The target was a DUF1918 domain-containing protein from Arthrobacter.

Target sequence: MTSQQSALTDFSALERGQQITLRHHTGNQFSGVLEDRADDASVVWIRLDDGAGRRLFHHEDGYVVGG

Starting nanobody, numbered sequentially along the chain: QVQLVESGGGLVQAGDSLRLSCAASGRTDSNFIYAWFRQAPGKEREFVAAIWWKYRLTYYADSVRGRFTISKDNAKNTVNLRMNSLKSEDTAIYYCAAVDYYPGIGLEDPDEYDYWGQGTQVTVSS

The predicted pose of the binder on its target:
Amino acid sequence: MTSQQSALTDFSALERGQQITLRHHTGNQFSGVLEDRADDASVVWIRLDDGAGRRLFHHEDGYVVGG
Amino acid sequence: QVQLVESGGGLVQAGDSLRLSCAASGRTDSNFIYAWFRQAPGKEREFVAAIWWKYRLTYYADSVRGRFTISKDNAKNTVNLRMNSLKSEDTAIYYCAAVDYYPGIGLEDPDEYDYWGQGTQVTVSS
């Protein structure tokens, strides 16, 4: 069964301090704590679990929330 | 390539405000992220604030949030840093930096940035 739903990631439900995983269909994955989110939910800043600092993701980048 | 020139530094008293400007020229791109970093004597460069030009989205170091405002001026092609309630701890050379966005970019890491200005000195006396 295939879905025609948008691939645009919905960041709007994410909260500061939440542990999240972002996964790309190519296999790239980032896990960390959400540090901040733009008011319009278009971007998130994630502090990676490995201590590498904050990383920026846009909801059109193709990363989805979850494992 | 891209040239960045900072201006607006100077000597001010604690509690004062100051406005820095960063003029960008050359092959600028709306997808650039511009940032201010600062370096005090004997310390490493420290992230201050960033703006993603295309979306006008901003981010701040915790130490300056609520006191500093980063903004842009499309007509002048400048990135500005308004610094309010200055403290002696804000004394540093302030650098403008720029990089083309990519997913997962580490905004606070100076090694992520490809273009740098020469810096402008801000000194806050008590």

All structures and outcomes here were predicted by computation, and none was measured in an experiment.

The first candidate, p.Thr58Val with p.Tyr101Leu, was a large predicted regression from the starting baseline. No reliable binding arrangement emerged. Binder Thr58 in CDR2 had made no lasting contact, whereas Tyr101 in CDR3 had rested against target Leu56 and Asp61 and hydrogen-bonded to Asp61 and the His58 backbone. Leucine has no hydroxyl to offer, making it the likelier cause, though the changes were not separated.

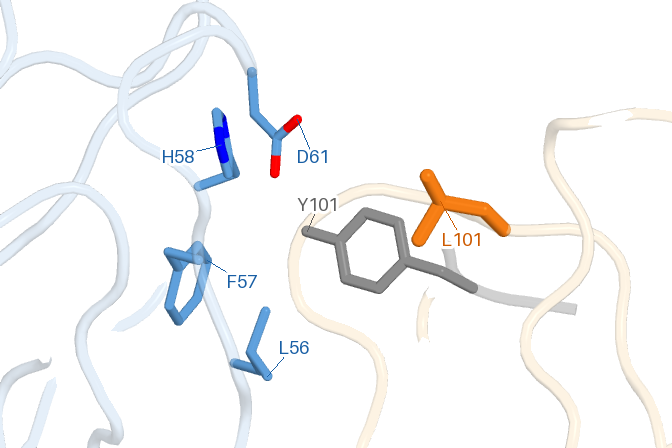
p.Tyr101Leu near target Leu56, His58 and Asp61, with the old side chain gray, the new one orange and target residues blue. Throughout, dashed lines are the polar contacts of just the one model drawn; the text follows the consensus of the predictions, so the two can differ.

There was reason to expect that p.Leu107Phe made binding much stronger, and it became the baseline. This CDR3 position had touched target Trp45 and Leu56; phenylalanine kept Leu56 and exchanged Trp45 for Arg54. An aromatic face can lie along an arginine side chain, which may explain the gain. In CDR2, binder Tyr55 added contact with target Val43 and a hydrogen bond to His58, while binder Tyr59 lost its hydrogen bond to target Arg54.

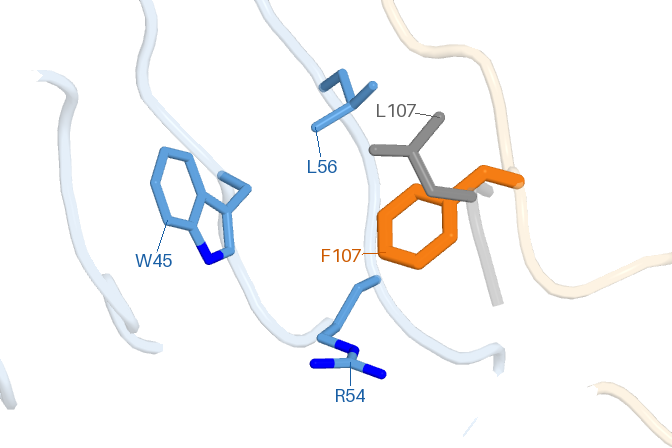
p.Leu107Phe beside target Trp45, Arg54 and Leu56.

When p.Tyr59Lys and p.Gly104Asn were introduced, the prediction was far looser binding, with no dependable model of the complex. Binder Tyr59 had covered target Trp45 and Leu56, a hydrophobic surface poorly suited to a charge. Binder Gly104 in CDR3 had hydrogen-bonded through its backbone to target Arg55 and Leu56, so close an approach that asparagine may have crowded it. Both changes were dropped.

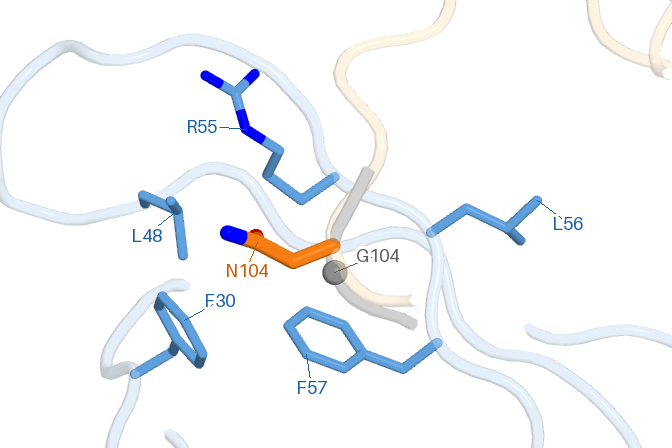
p.Gly104Asn near target Phe30, Arg55, Leu56 and Phe57.

The candidate pairing p.Phe107Leu with p.Glu108Trp was a predicted regression. Binder Leu107 reached only target Leu56. Tryptophan at CDR3 position 108 lay against target Trp45 and Arg54, but gave up glutamate's salt bridge and hydrogen bond to Arg54. The CDR2 contacts gained with Phe107 also disappeared. The added bulk apparently did not compensate, and the baseline stood.

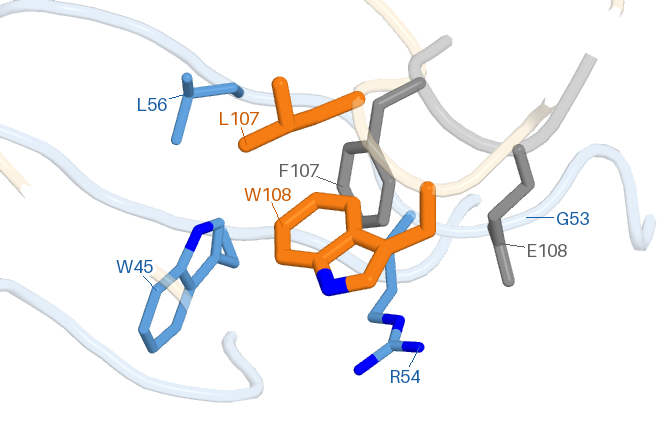
p.Glu108Trp and p.Phe107Leu beside target Trp45, Arg54 and Leu56.

Together, p.Tyr55Lys and p.Gly106Ser were expected to weaken binding, and were not kept. Binder Lys55 formed a salt bridge with target Glu60 and still touched His58, but lacked tyrosine's hydrogen bond to His58 and its contact with Val43. Serine in CDR3 settled against target Arg55, which glycine had only grazed. Binder Trp52 and Leu57 also lost contacts, suggesting that the new charge pair was a poor trade for a well-seated CDR2.

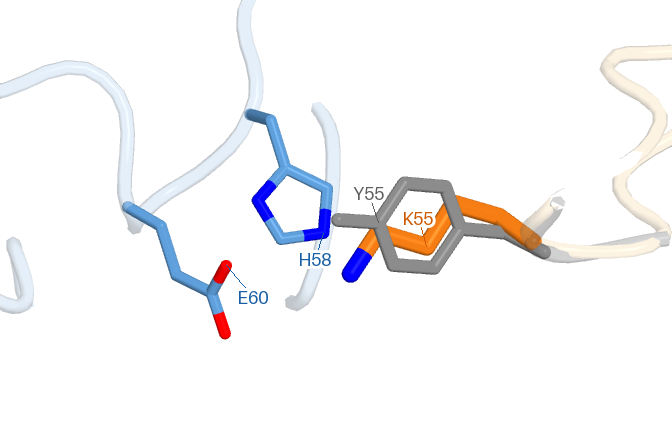
p.Tyr55Lys near target His58 and Glu60, with the old binder laid onto the new pose.

With p.Tyr55Lys and p.Gly104Ile introduced, modelled binding was far looser, and the binder could not be placed with confidence. Lys55 had been compatible with a defined complex in the previous candidate, so suspicion fell on isoleucine. Its branched side chain may have obstructed the backbone pairing with target Leu56. The baseline remained.

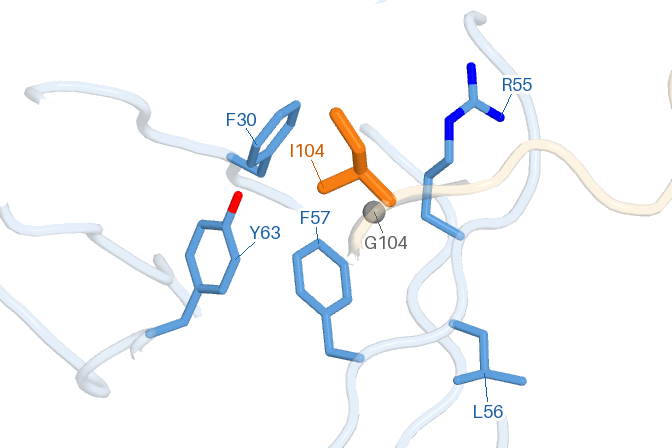
p.Gly104Ile near target Phe30, Arg55, Leu56, Phe57 and Tyr63.

The CDR2 pair p.Leu57Val and p.Tyr59Ile was a predicted improvement, and both were carried forward. Binder Val57 retained target Val43 and Trp45 but no longer reached Ala38, while Ile59 covered Trp45 and Leu56 as tyrosine had. Binder Phe107 gained target Arg55, and binder Trp52 lost Leu56. Compact, β-branched residues may have fitted this hydrophobic face more neatly, although the contacts alone did not account for the gain.

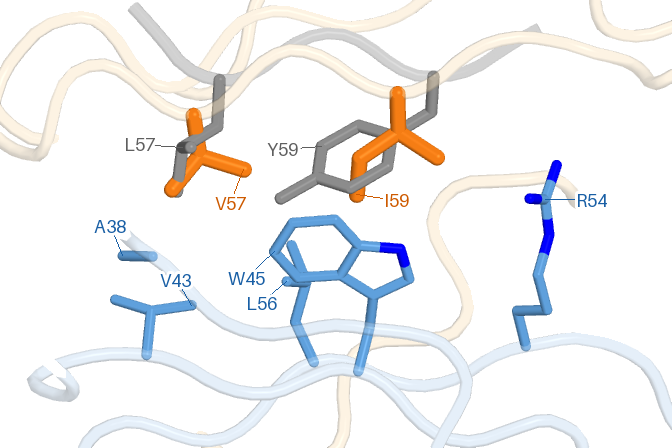
p.Leu57Val and p.Tyr59Ile beside target Ala38, Val43, Trp45 and Leu56.

There was reason to expect that p.Tyr101Thr with p.Ile105Pro made binding far weaker, and neither was retained. The model found no convincing complex. Threonine was probably too short to reproduce binder Tyr101's bonds to target Leu56, His58 and Asp61. Binder Ile105, also in CDR3, had paired backbone to backbone with target Leu56, and proline lacks the amide hydrogen such pairing can require.

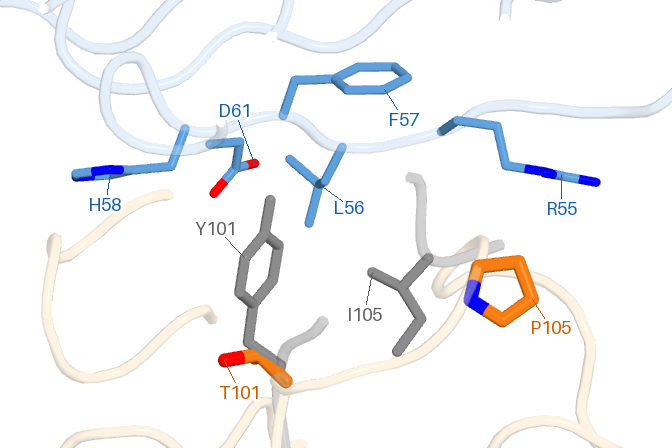
p.Tyr101Thr and p.Ile105Pro near target Leu56, His58 and Asp61, with the variant laid onto the earlier design's pose.

Introducing p.Gly106Asn left predicted binding about steady, so the baseline stayed. Asparagine rested against target Arg55, where glycine had made only glancing contact, and binder framework Arg65 came near the like-charged target Arg47. Position 106 seemed to have room for this side chain but little net use for it.

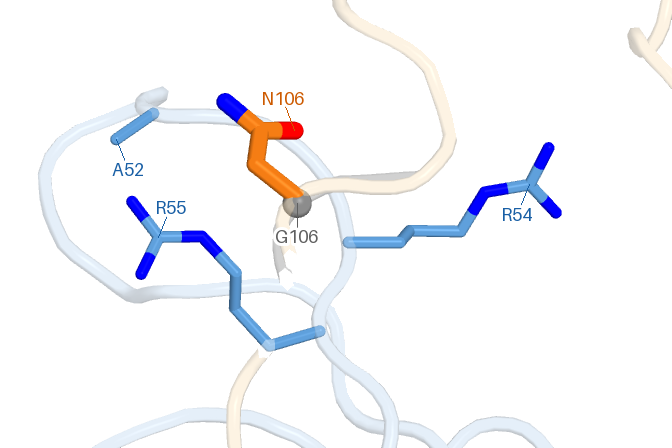
p.Gly106Asn beside target Arg54 and Arg55.

The single change p.Phe107Trp was a predicted regression and was set aside. The larger ring kept target Arg54 and Leu56 and reached Trp45, but left Arg55. Binder Ile59 lost target Leu56, while binder Ile33 and Trp52 gained it. Tryptophan appeared to rearrange its neighbours, suggesting that phenylalanine was the better size for this site.

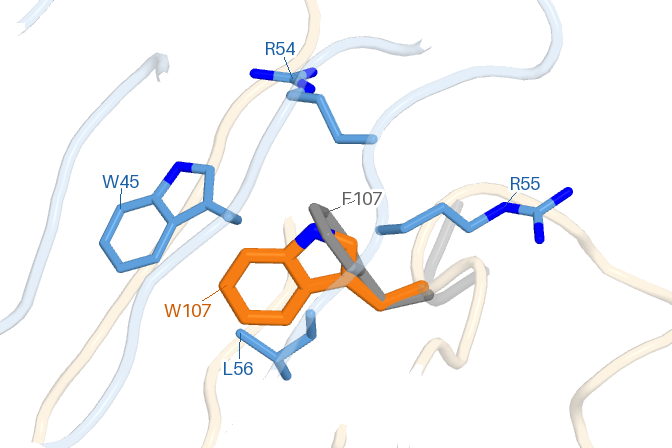
p.Phe107Trp beside target Trp45, Arg54, Arg55 and Leu56.

The combination of p.Ile59Val and p.Gly104Tyr was expected to make binding far weaker. The shorter binder Val59 held target Trp45 but lost Leu56. Binder Tyr104 reached target Phe30, Phe57 and Tyr63 and kept the backbone pairing with Leu56, yet lost the hydrogen bond to Arg55. The ring may have displaced the loop to reach those aromatics. Both changes were discarded.

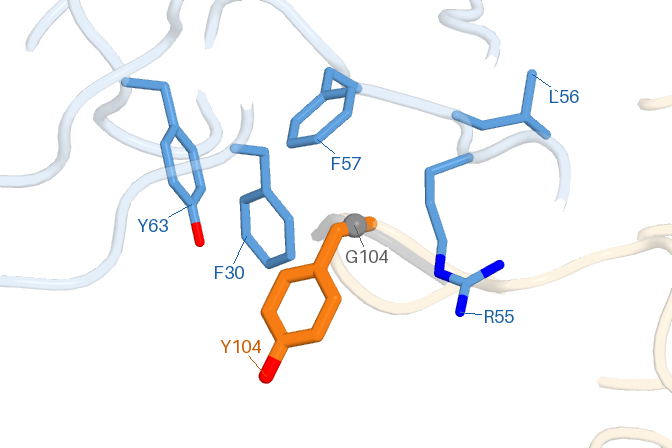
p.Gly104Tyr beside target Phe30, Arg55, Leu56, Phe57 and Tyr63.

When p.Tyr102Arg and p.Gly104Ala were introduced, the prediction was tighter binding, and the pair entered the baseline. CDR3 position 102 made no persistent target contact with either residue. Binder Ala104 touched target Phe30, Phe57 and Tyr63 while preserving the backbone bonds to both Arg55 and Leu56, and binder Val57 regained target Ala38. A methyl group plausibly filled a shallow aromatic hollow without disturbing the loop, though a contribution from Arg102 could not be excluded.

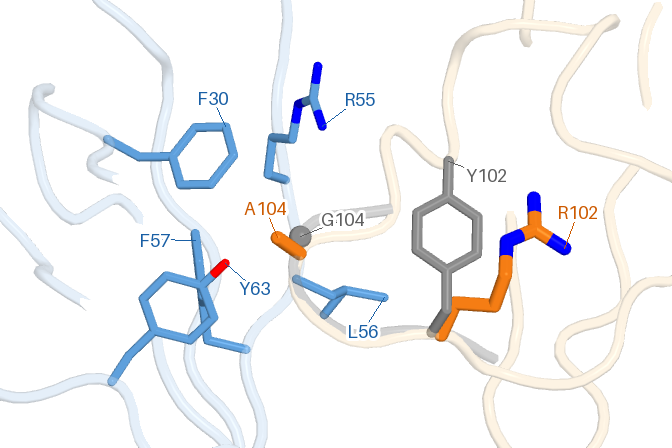
p.Gly104Ala and p.Tyr102Arg, shown with target Phe30, Arg55, Leu56, Phe57 and Tyr63.

The candidate carrying p.Gly106Asp and p.Phe107Leu was a predicted regression and was not adopted. Binder Asp106 touched target Arg55 without forming a salt bridge. Binder Leu107 kept Leu56 but lost both target arginines, and binder Ile59, Ala104 and Glu108 each shed a contact. This agreed with the earlier preference for phenylalanine, leaving aspartate's own effect uncertain.

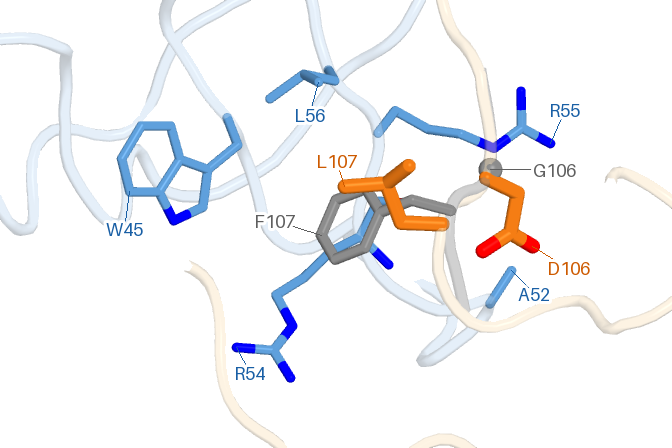
p.Phe107Leu and p.Gly106Asp beside target Arg54, Arg55 and Leu56.

There was reason to expect that p.Val57Leu with p.Ile59Glu made binding weaker, so the baseline held. Binder Leu57 touched the same target residues as valine. Binder Glu59 gained a salt bridge to target Arg54 and a hydrogen bond to Trp45, but lost Leu56 and sat near the negatively charged Glu35. Binder Arg65 also lost its salt bridge to Glu35. Repulsion and reduced hydrophobic cover probably outweighed the new bonds.

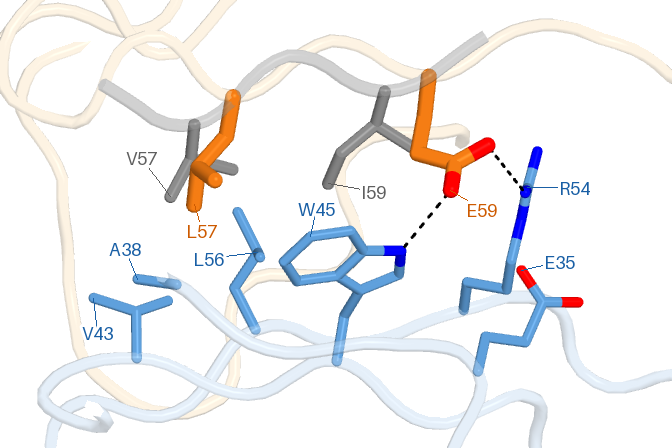
p.Ile59Glu and p.Val57Leu beside target Glu35, Val43, Trp45, Arg54 and Leu56.

With p.Tyr55Leu and p.Ala104Leu introduced, modelled binding was far looser, and both were dropped. Binder Leu55 merely brushed target Ser42, Val43 and His58, where tyrosine had made firm contact. Binder Leu104 touched target Phe30 and Tyr63 but lost Phe57 and the backbone bonds to Arg55 and Leu56. Binder Tyr101 also lost its bonds to the target backbone, as though the extra bulk had lifted CDR3 away.

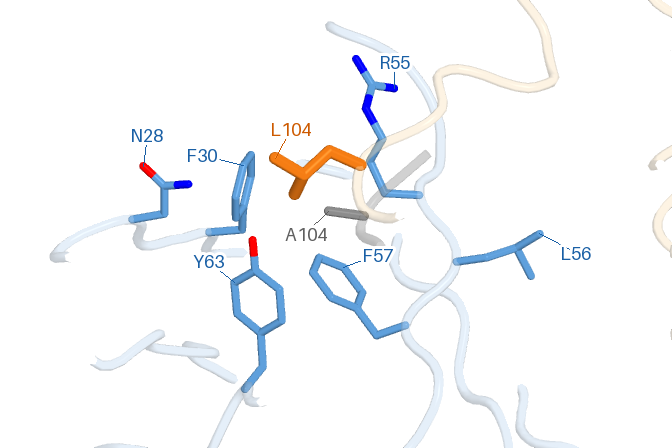
p.Ala104Leu beside target Phe30, Arg55, Leu56, Phe57 and Tyr63.

On its own, p.Tyr55Ile was a predicted regression and was not kept. Isoleucine retained only target Val43, losing Ser42 and both the contact and the hydrogen bond with His58. Binder Val57 also lost target Val43. Hydrophobicity alone seemed insufficient here, without tyrosine's reach and hydroxyl.

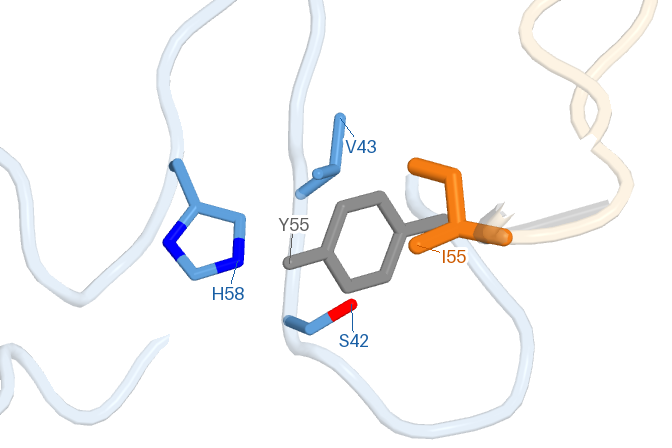
p.Tyr55Ile beside target Ser42, Val43 and His58.

The best design carried p.Leu57Val, p.Tyr59Ile, p.Tyr102Arg, p.Gly104Ala and p.Leu107Phe. It was predicted to bind far better than the start, with a confidently modelled interface.

Final sequence: QVQLVESGGGLVQAGDSLRLSCAASGRTDSNFIYAWFRQAPGKEREFVAAIWWKYRVTIYADSVRGRFTISKDNAKNTVNLRMNSLKSEDTAIYYCAAVDYRPAIGFEDPDEYDYWGQGTQVTVSS

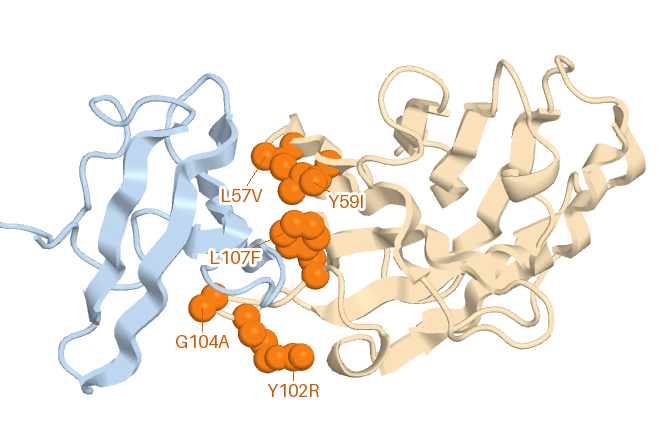
The final complex, with the target pale blue, the binder pale orange and side chains that differ from the start as orange spheres.

The predictions favored a binder whose CDR3 paired closely with the target strand around Leu56, through the backbones of positions 104 and 105, with Tyr101 bonded to target Leu56, His58 and Asp61. Binder position 104 suited alanine, facing target Phe30, Phe57 and Tyr63; every candidate with something larger there fared far worse, though each carried a second change. Position 107 preferred phenylalanine to leucine or tryptophan against target Arg54, Arg55 and Leu56, with binder Glu108 supplying a salt bridge to Arg54. Position 106 tolerated asparagine without benefit.

In CDR2, the predictions favored tyrosine at 55 for target His58, alongside binder Trp52, and compact hydrophobic residues at 57 and 59 over target Val43, Trp45 and Leu56. Binder framework Asp62 and Arg65 formed salt bridges with target Arg47 and Glu35, respectively, but were never varied. The predictions argued against charges at binder positions 55 and 59, replacing Tyr101, and any bulk that bought side-chain contact at the cost of CDR3's backbone hydrogen bonds.